Student: How does a small protein grip a surface where charged side chains and exposed backbone sit beside greasy aromatic rings? That is the problem at this site on a Bacteroidota histidine kinase.

The target is: MKMHRDILVIEDDEDDRDILQEIFKDLGYKNKLVFFSDSTQALDYIRRPEIEPFIIISDINMPKLGGFELRNIILEEELLSDKDIPYIFISNAQDEYSLKQANQLSIQGYIHKGTDYNKYKEKIRNLVDYWKENINTFSSKRT

The starting minibinder, 85 residues long, is: SNWANRILTKEDQKELHEKISEILDEYGEYFGGKVKEIKDIAKILLPKFADDINLFFFQLMNVLIDFVPSDKEELAKELVEEMKQ

Here is the predicted structure of the unmutated complex.
Amino acid sequence: MKMHRDILVIEDDEDDRDILQEIFKDLGYKNKLVFFSDSTQALDYIRRPEIEPFIIISDINMPKLGGFELRNIILEEELLSDKDIPYIFISNAQDEYSLKQANQLSIQGYIHKGTDYNKYKEKIRNLVDYWKENINTFSSKRT
Amino acid sequence: SNWANRILTKEDQKELHEKISEILDEYGEYFGGKVKEIKDIAKILLPKFADDINLFFFQLMNVLIDFVPSDKEELAKELVEEMKQ
């Protein structure tokens, strides 16, 4: 039930969306993927009270509203943070600076896209499998 | 060792980082000369995830996948399981 809810993917690059769609097709999960190329449209979608996705996967570098800014809005708006949706960044960067920035936010994963399809697919598999096992005990609000 | 469901003290974090470091050193040939970088990343991740050690190990596993050779992704998983013990 919870683990079959939609997976939101916020990614402005068409090729990167296509790669993720291929990865999820190969992995065979039952979850519906909902893609947004525009983070502001994703934000409006999540604000709807009936929308409770399984996880959110968001690129960091996007026009209009970047991934860090989007995550901050979700954390600051009580109705959004109360949904307790795991939030994962995807990025072309995996350096100390990028990880430190991500660690300043409450996030539930950070995935380096890389150039190796099989490594990327395996990291996505690990992500989805982890949250299918752990979603029922997750709370985004920790004291 | 039994790390599950523990909130790690600073001493626990140091102990776990030393164990991770020993395992990374043992398998250093698989990381392309990047063991120090991985140790530094683990040191950044540990205090952030000290209250959710399972999330720490999930994140570390994906970090290791980036550093192992293309056909050795399963090694990354095996090493993380060893680190949990």
């Amino acid at each position: 039930m919870k683990m079959h809810r939609d997976i939101l993917v916020i990614e402005d690059d068409e090729d990167d969306r296509d790669i993720l769609q291929e990865i999820f097709k190969d992995l065979g999960y039952k979850n519906k993927l909902v893609f947004f190329s525009d983070s502001t449209q994703a934000l409006d979608y999540i604000r709807r009270p009936e929308i409770e996705p399984f996880i959110i996967i968001s690129d960091i570098n996007m026009p209009k509203l970047g991934g860090f800014e989007l995550r901050n809005i979700i954390l600051e708006e009580e109705l959004l943070s109360d949904k307790d949706i795991p939030y994962i960044f995807i990025s072309n960067a995996q350096d100390e600076y990028s990880l430190k920035q991500a660690n300043q936010l409450s996030i539930q994963g950070y995935i380096h896209k890389g150039t190796d399809y099989n490594k990327y697919k395996e990291k996505i598999r690990n992500l989805v499998d982890y949250w299918k096992e752990n979603i029922n005990t997750f709370s985004s609000k920790r004291t | 060792s039994n790390w599950a469901n523990r909130i790690l003290t600073k001493e626990d974090q140091k102990e776990l980082h030393e164990k991770i470091s020993e395992i990374l050193d043992e398998y250093g040939e698989y990381f392309g000369g990047k063991v120090k970088e991985i140790k530094d990343i683990a040191k950044i991740l540990l205090p952030k995830f000290a209250d959710d050690i399972n999330l720490f190990f999930f994140q570390l596993m994906n970090v290791l996948i980036d550093f192992v050779p293309s056909d050795k992704e399963e090694l990354a998983k095996e090493l993380v399981e060893e680190m949990k013990q």

Tutor: It has to cover nonpolar atoms while finding partners for the polar groups it cuts off from water. All structures and binding changes here are computed predictions, not laboratory measurements. Each candidate is compared with the working design, the best so far. Residues we discuss with numbers above 85 are the target's; the rest are the binder's.

Student: What happens with M61L, D66Y, S70H and E73Y?

Tutor: There is a large predicted loss, and the binder cannot be placed reliably. In the starting design, Asp66 forms a salt bridge with target Lys123 and hydrogen bonds to Gln94 and His112. Tyrosine lacks that charge, a plausible cause, but the other replacements also alter residues touching Asn126, Asp116 and Lys119.

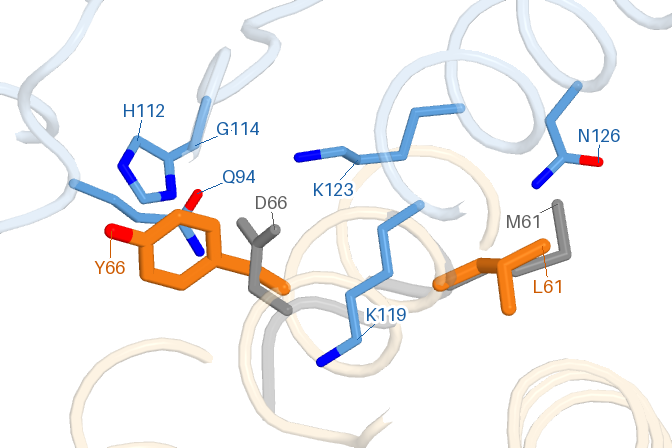
D66Y and M61L are laid onto the earlier pose near Lys123 and Asn126, with old side chains gray, new ones orange and target residues blue. Each close-up shows one of several predicted models, with close polar atoms joined by dashes; a bond that most other predictions lack is treated as absent in the text.

Student: And N62Q with K77W?

Tutor: Predicted binding is weaker. Gln62 still hydrogen bonds to target Asn126, but Trp77 only grazes Glu122, where Lys77 makes a salt bridge. Asp66 also loses its bond to Gln94. The missing charge pair may matter, though neither replacement is tested alone.

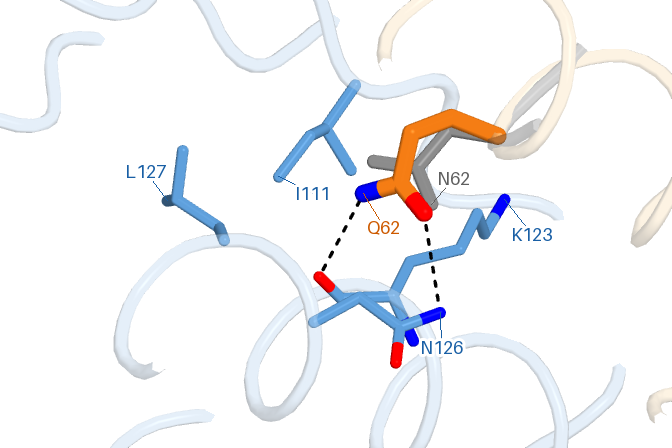
N62Q is shown with target Lys123, Asn126 and Leu127.

Student: What if N62Q comes with F58S?

Tutor: That is computed to be strongly unfavorable. Phe58, on the binder's third helix, lies against target Asn126, Leu127 and Tyr130. Serine hydrogen bonds to Asn126 but leaves Leu127, while Gln62 lacks the bond that Asn62 makes to Asn126. New contacts apparently do not repay those losses.

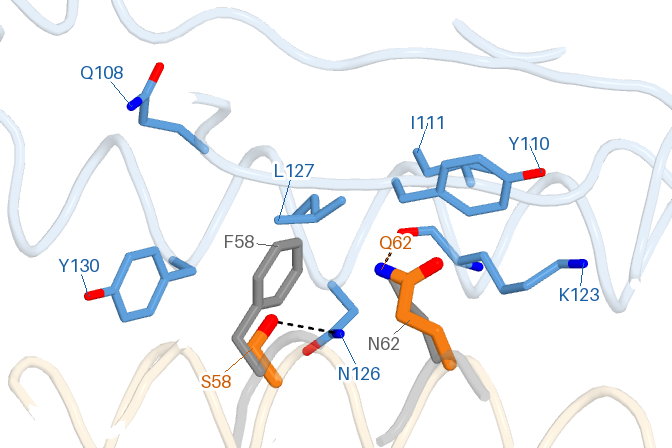
F58S and N62Q appear beside target Asn126, Leu127 and Tyr130.

Student: How about D51F, L55K and D66R?

Tutor: Predicted binding is much weaker, with no dependable arrangement of the complex. Arg66 would bring a positive charge toward target Lys123, and Lys55 would put another where leucine rests on Gln108 and Tyr130. Either could be costly.

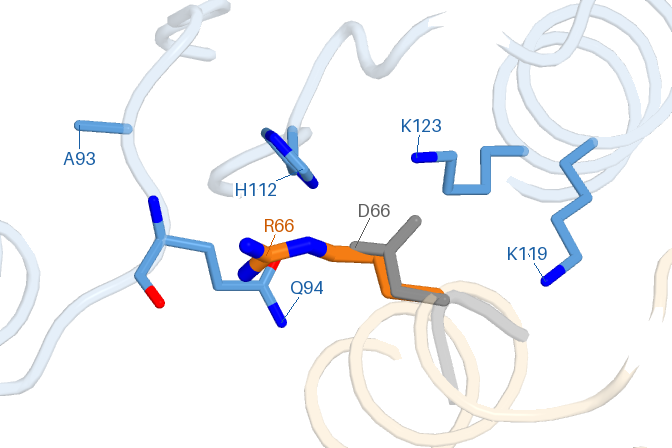
D66R is overlaid on the earlier pose near target His112, Lys119 and Lys123.

Student: What do D52N and E73I do?

Tutor: They give a predicted gain, and this becomes the working design. Glu73, on the fourth helix, sits near the similarly negative target Asp116. Isoleucine removes that charge and fits against Asn118, Lys119 and Glu122. In a binder loop, Asn52 hydrogen bonds to Tyr130, which Asp52 hardly reaches. Both changes may contribute.

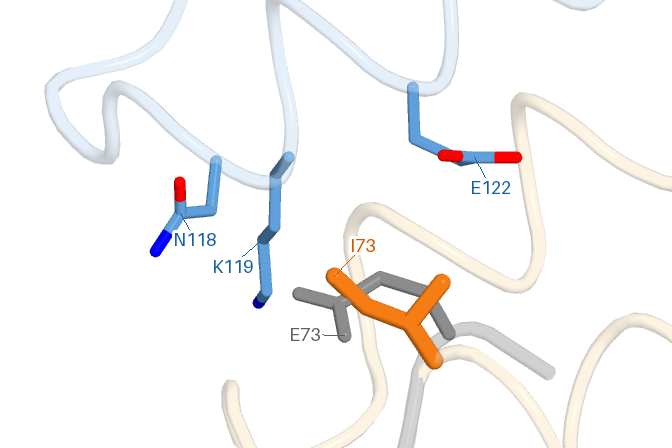
E73I is shown with target Asn118, Lys119 and Glu122.

Student: Then L55N, F58V and P69W?

Tutor: The set is computed to be favorable and is carried forward. Val58 retains phenylalanine's contacts with target Asn126, Leu127 and Tyr130, suggesting that a ring is unnecessary. Asn55 gives up Trp131 but hydrogen bonds to the Gln108 backbone, and Trp69 merely brushes Lys119. These contacts do not clearly explain the gain.

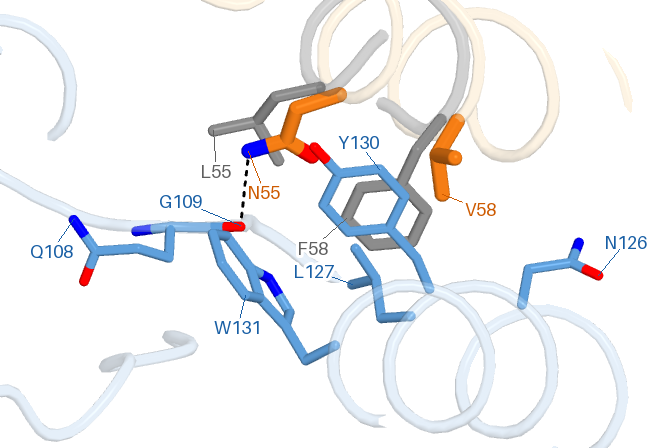
F58V and L55N appear with target Gln108, Leu127, Tyr130 and Trp131.

Student: What about N52D, I53S, N55L and E74D?

Tutor: Predicted binding is stronger, making this the working design. Restored Leu55 nestles against target Gln108, Tyr130 and Trp131, and restored Asp52 keeps the bond to Tyr130. Leucine plausibly suits the aromatic patch better than asparagine does. Ser53 and Asp74 make no lasting target contact, though indirect effects remain possible.

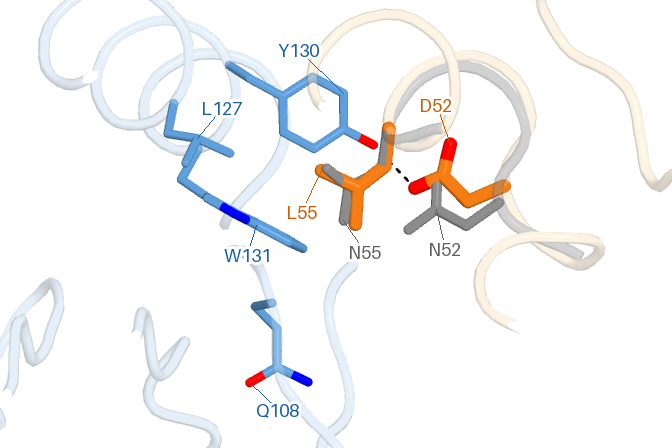
N55L and N52D are shown near target Gln108, Tyr130 and Trp131.

Student: How do V58T, D66T and I73V fare?

Tutor: They bring a large predicted loss and leave the binder's placement uncertain. Thr66 cannot replace the salt bridge to target Lys123, Thr58 adds a hydroxyl near Leu127, and Val73 shortens a side chain touching Lys119. Their effects cannot be separated.

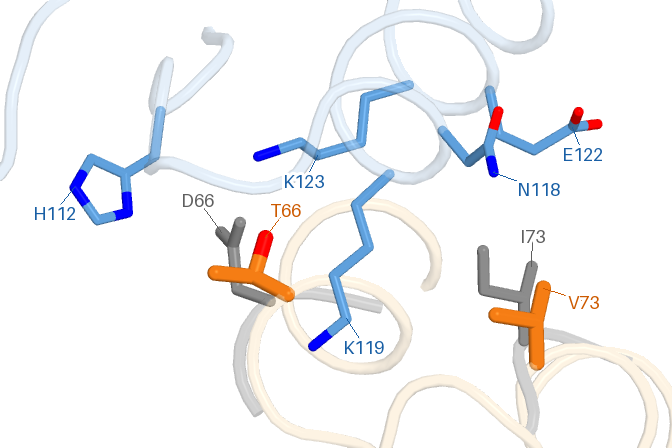
D66T and I73V are laid onto the earlier pose beside target His112, Lys119 and Lys123.

Student: And P47E with I65Y?

Tutor: Predicted binding is about the same, so the working design stays. Position 47 has no persistent target contact. Tyr65 preserves isoleucine's backbone bond to target Lys119 and its contact with Lys123, while its side chain leans on Glu122 instead of Lys119. There seems to be room for a ring, without evident benefit.

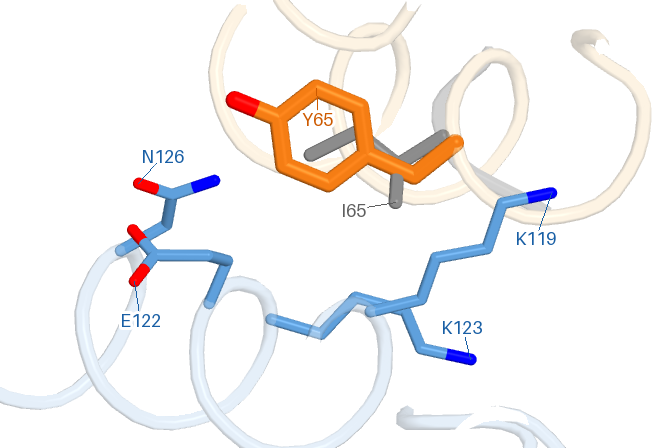
I65Y appears with target Lys119, Glu122 and Lys123.

Student: What comes of N62D, I65W and I73T?

Tutor: This candidate is computed to be very unfavorable, and the binder shifts. In the working design, Asn62 hydrogen bonds to target Asn126 and the Lys123 backbone. Asp62 makes neither bond, perhaps because it lacks the amide's hydrogen donor. Trp65 also loses Lys123, and Thr73 lets go of Lys119.

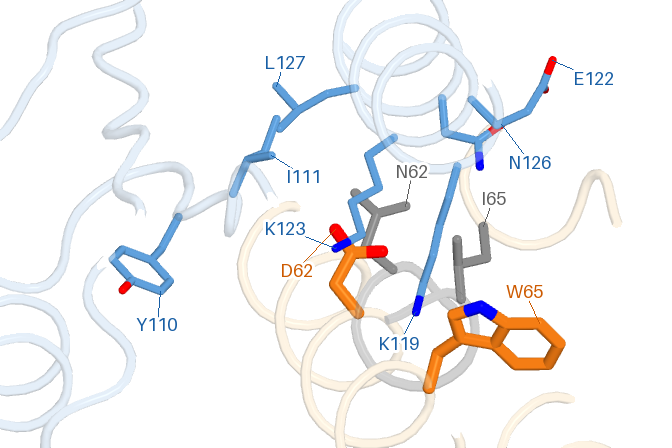
N62D and I65W are shown with target Lys119, Lys123 and Asn126.

Student: Suppose N62D is paired with M61T?

Tutor: Predicted binding is again far weaker, with a displaced binder. Asp62 loses the same hydrogen bonds, and Thr61 scarcely reaches target Asn126, which methionine rests against. The repetition casts suspicion on aspartate: a nearby lysine does not guarantee that an acid will fit.

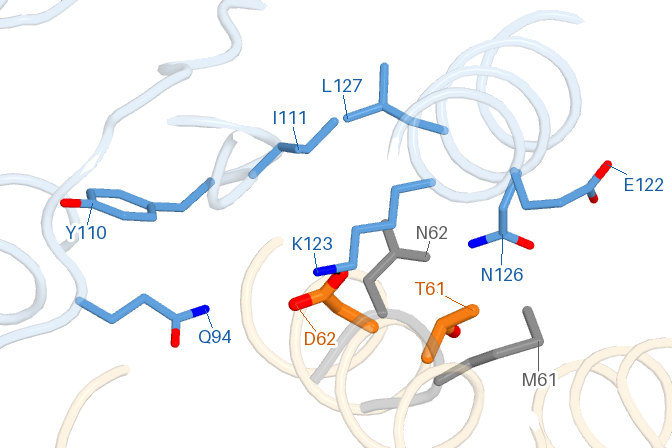
N62D and M61T appear beside target Glu122, Lys123 and Asn126.

Student: What about S70D and I73P?

Tutor: The result is a predicted loss. Ser70 only skims target Asp116, whereas Asp70 brings a like charge close to it. Pro73 loses isoleucine's contact with Lys119 and may disturb its helix. Ile65 also loses its backbone bond to Lys119, so repulsion and altered geometry are both plausible.

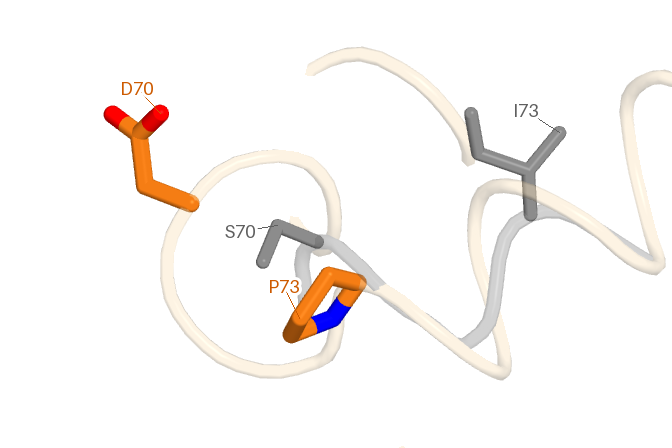
I73P and S70D are shown with the old binder laid onto the new pose and no target residue close enough to draw.

Student: And E26K, D40E, V68L and W69P?

Tutor: They are computed to be roughly neutral and are not kept. Position 68 bonds to target Lys119 through its backbone, which leucine does just as valine does. Positions 26 and 40 have no steady target partner, and either residue at 69 only grazes Lys119.

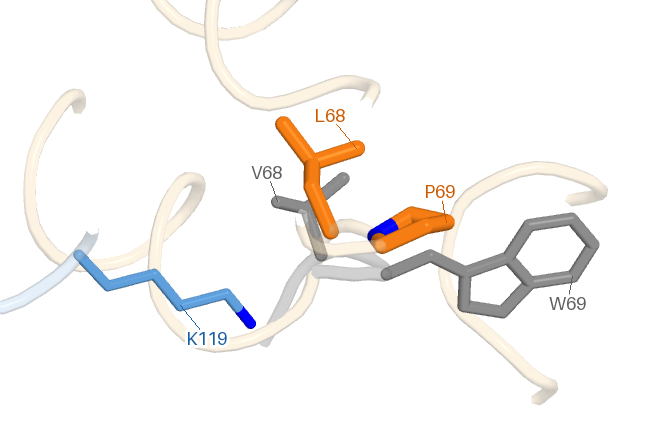
V68L and W69P appear near target Lys119.

Student: What happens with H17Y, N54S and W69P?

Tutor: Predicted binding is essentially unchanged, and the working design stands. Position 17 does not engage the target, while 54 and 69 remain at the fringes of Tyr130 and Lys119. Together with the previous candidate, this suggests that Trp69 contributes little.

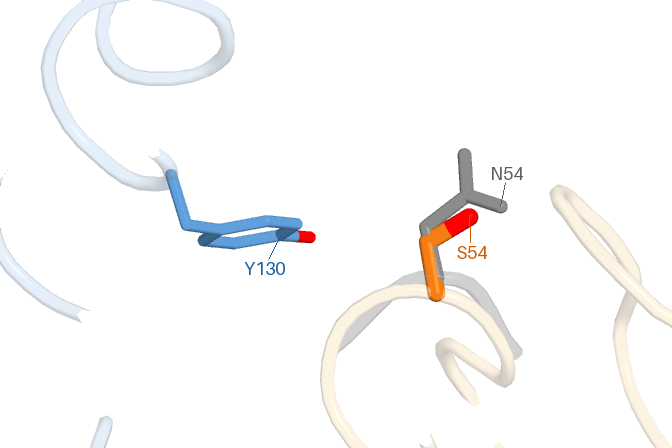
N54S is shown beside target Tyr130.

Student: How about N62D and D66N?

Tutor: That gives a large predicted loss, with no trustworthy bound structure. The exchange preserves net charge, but removes the donor facing the target Lys123 backbone and the acid pairing with its side chain. Where each group sits appears to matter more than the total charge.

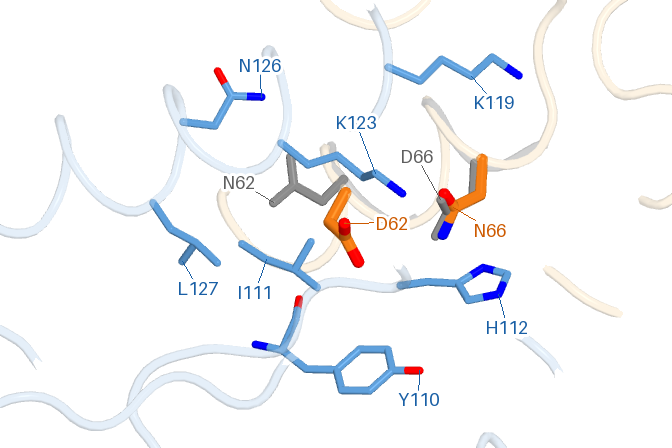
N62D and D66N are overlaid on the earlier pose near target His112, Lys123 and Asn126.

Student: What do L55F, V58K and Q59F do?

Tutor: They are computed to be highly unfavorable, and the new contacts are too uncertain to read. Phe59 cannot reproduce glutamine's side-chain hydrogen bonding to the target Tyr110 backbone. Lys58 would bring charge against Leu127 and Tyr130, and Phe55 might crowd the patch that leucine occupies.

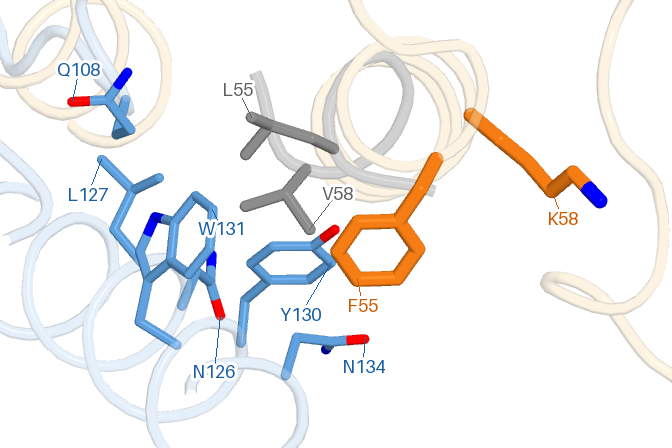
L55F and V58K are laid onto the earlier pose by target Leu127, Tyr130 and Trp131.

Student: And N62Q, I65D and S70D?

Tutor: Predicted binding is much weaker. Gln62 keeps the bond to the target Lys123 backbone but not the one to Asn126. Asp65 retains its backbone bond to Lys119 yet loses isoleucine's packing against both lysines, and Asp70 finds no stable partner. Position 65 probably serves to cover the lysines' hydrocarbon stems.

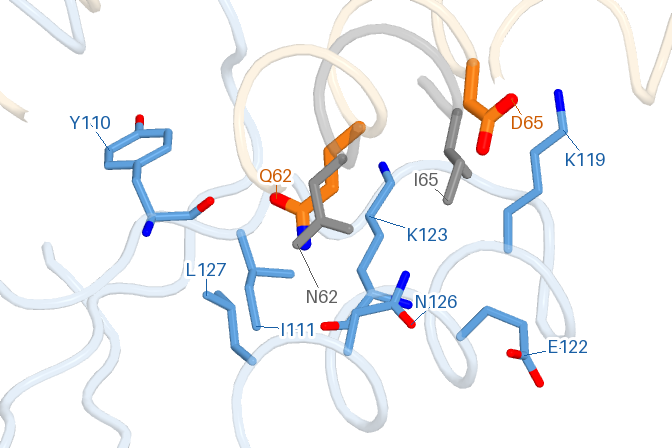
N62Q and I65D appear with target Lys119, Lys123 and Asn126.

Student: How do I44L, L55V and N62M fare?

Tutor: There is a large predicted loss, and no binding orientation is convincing. Methionine cannot supply Asn62's hydrogen bonds. Valine may fall short of target Tyr130 and Trp131, and Leu44 reshapes a side chain touching Lys100, so the blame may be shared.

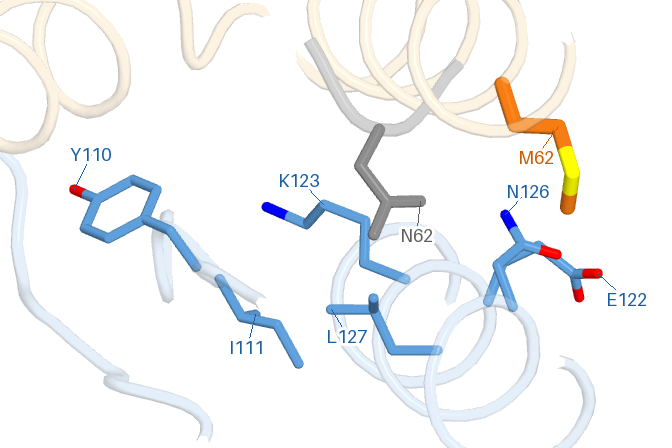
N62M is overlaid on the earlier pose beside target Lys123, Asn126 and Leu127.

Student: What about D52I, Q59L, N62H and D66E?

Tutor: The combination is computed to be strongly unfavorable, without a reliable complex. Ile52 and Leu59 remove the polar groups that bond to target Tyr130 and the Tyr110 backbone. His62 and Glu66 remain polar, but their different shape and reach may fit poorly around Lys123.

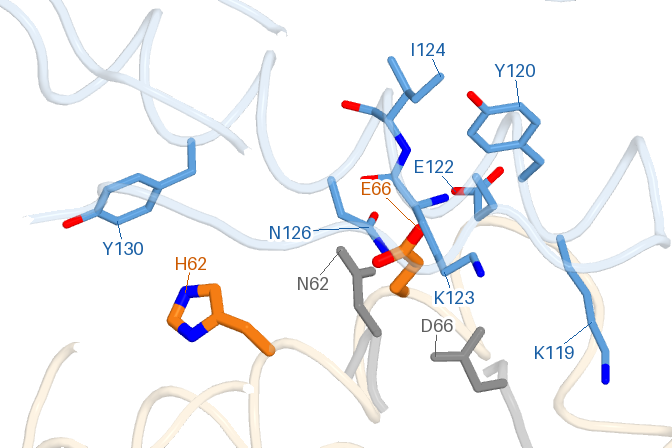
N62H and D66E are laid onto the earlier pose near target Lys119, Lys123 and Asn126.

Student: Which design ranks highest overall?

Tutor: The one reached with N52D, I53S, N55L and E74D. It differs from the start by I53S, F58V, P69W, E73I and E74D, with much stronger predicted binding and a confidently modelled interface.

Its sequence is: SNWANRILTKEDQKELHEKISEILDEYGEYFGGKVKEIKDIAKILLPKFADDSNLFFVQLMNVLIDFVWSDKIDLAKELVEEMKQ

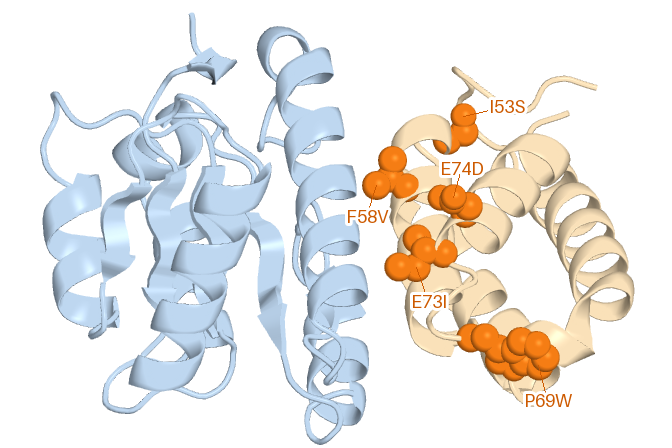
The final complex shows the target in pale blue and the binder in pale orange, with side chains that differ from the start as orange spheres.

Student: So what does this target want from a binder?

Tutor: The predictions favor precisely placed polar groups along the binder's third helix: Asn62 for target Asn126 and the Lys123 backbone, Asp66 for the Lys123 charge, and Gln59 for the Tyr110 backbone. Around them, they favor nonpolar packing, with Leu55 and Val58 on the Leu127, Tyr130 and Trp131 patch, and Ile65 and Ile73 against the lysines. Binder Ile44, Lys48, Asp52 and Lys77 complete the rim, meeting Lys100, the Asn103 and Leu105 backbone, Tyr130 and Glu122, respectively.

Because the replacements come in groups, individual preferences are inferences. Still, the predictions argue against replacing Asn62 or Asp66, even with close relatives, against charge at 55, 58 or 65, and against acids facing target Asp116.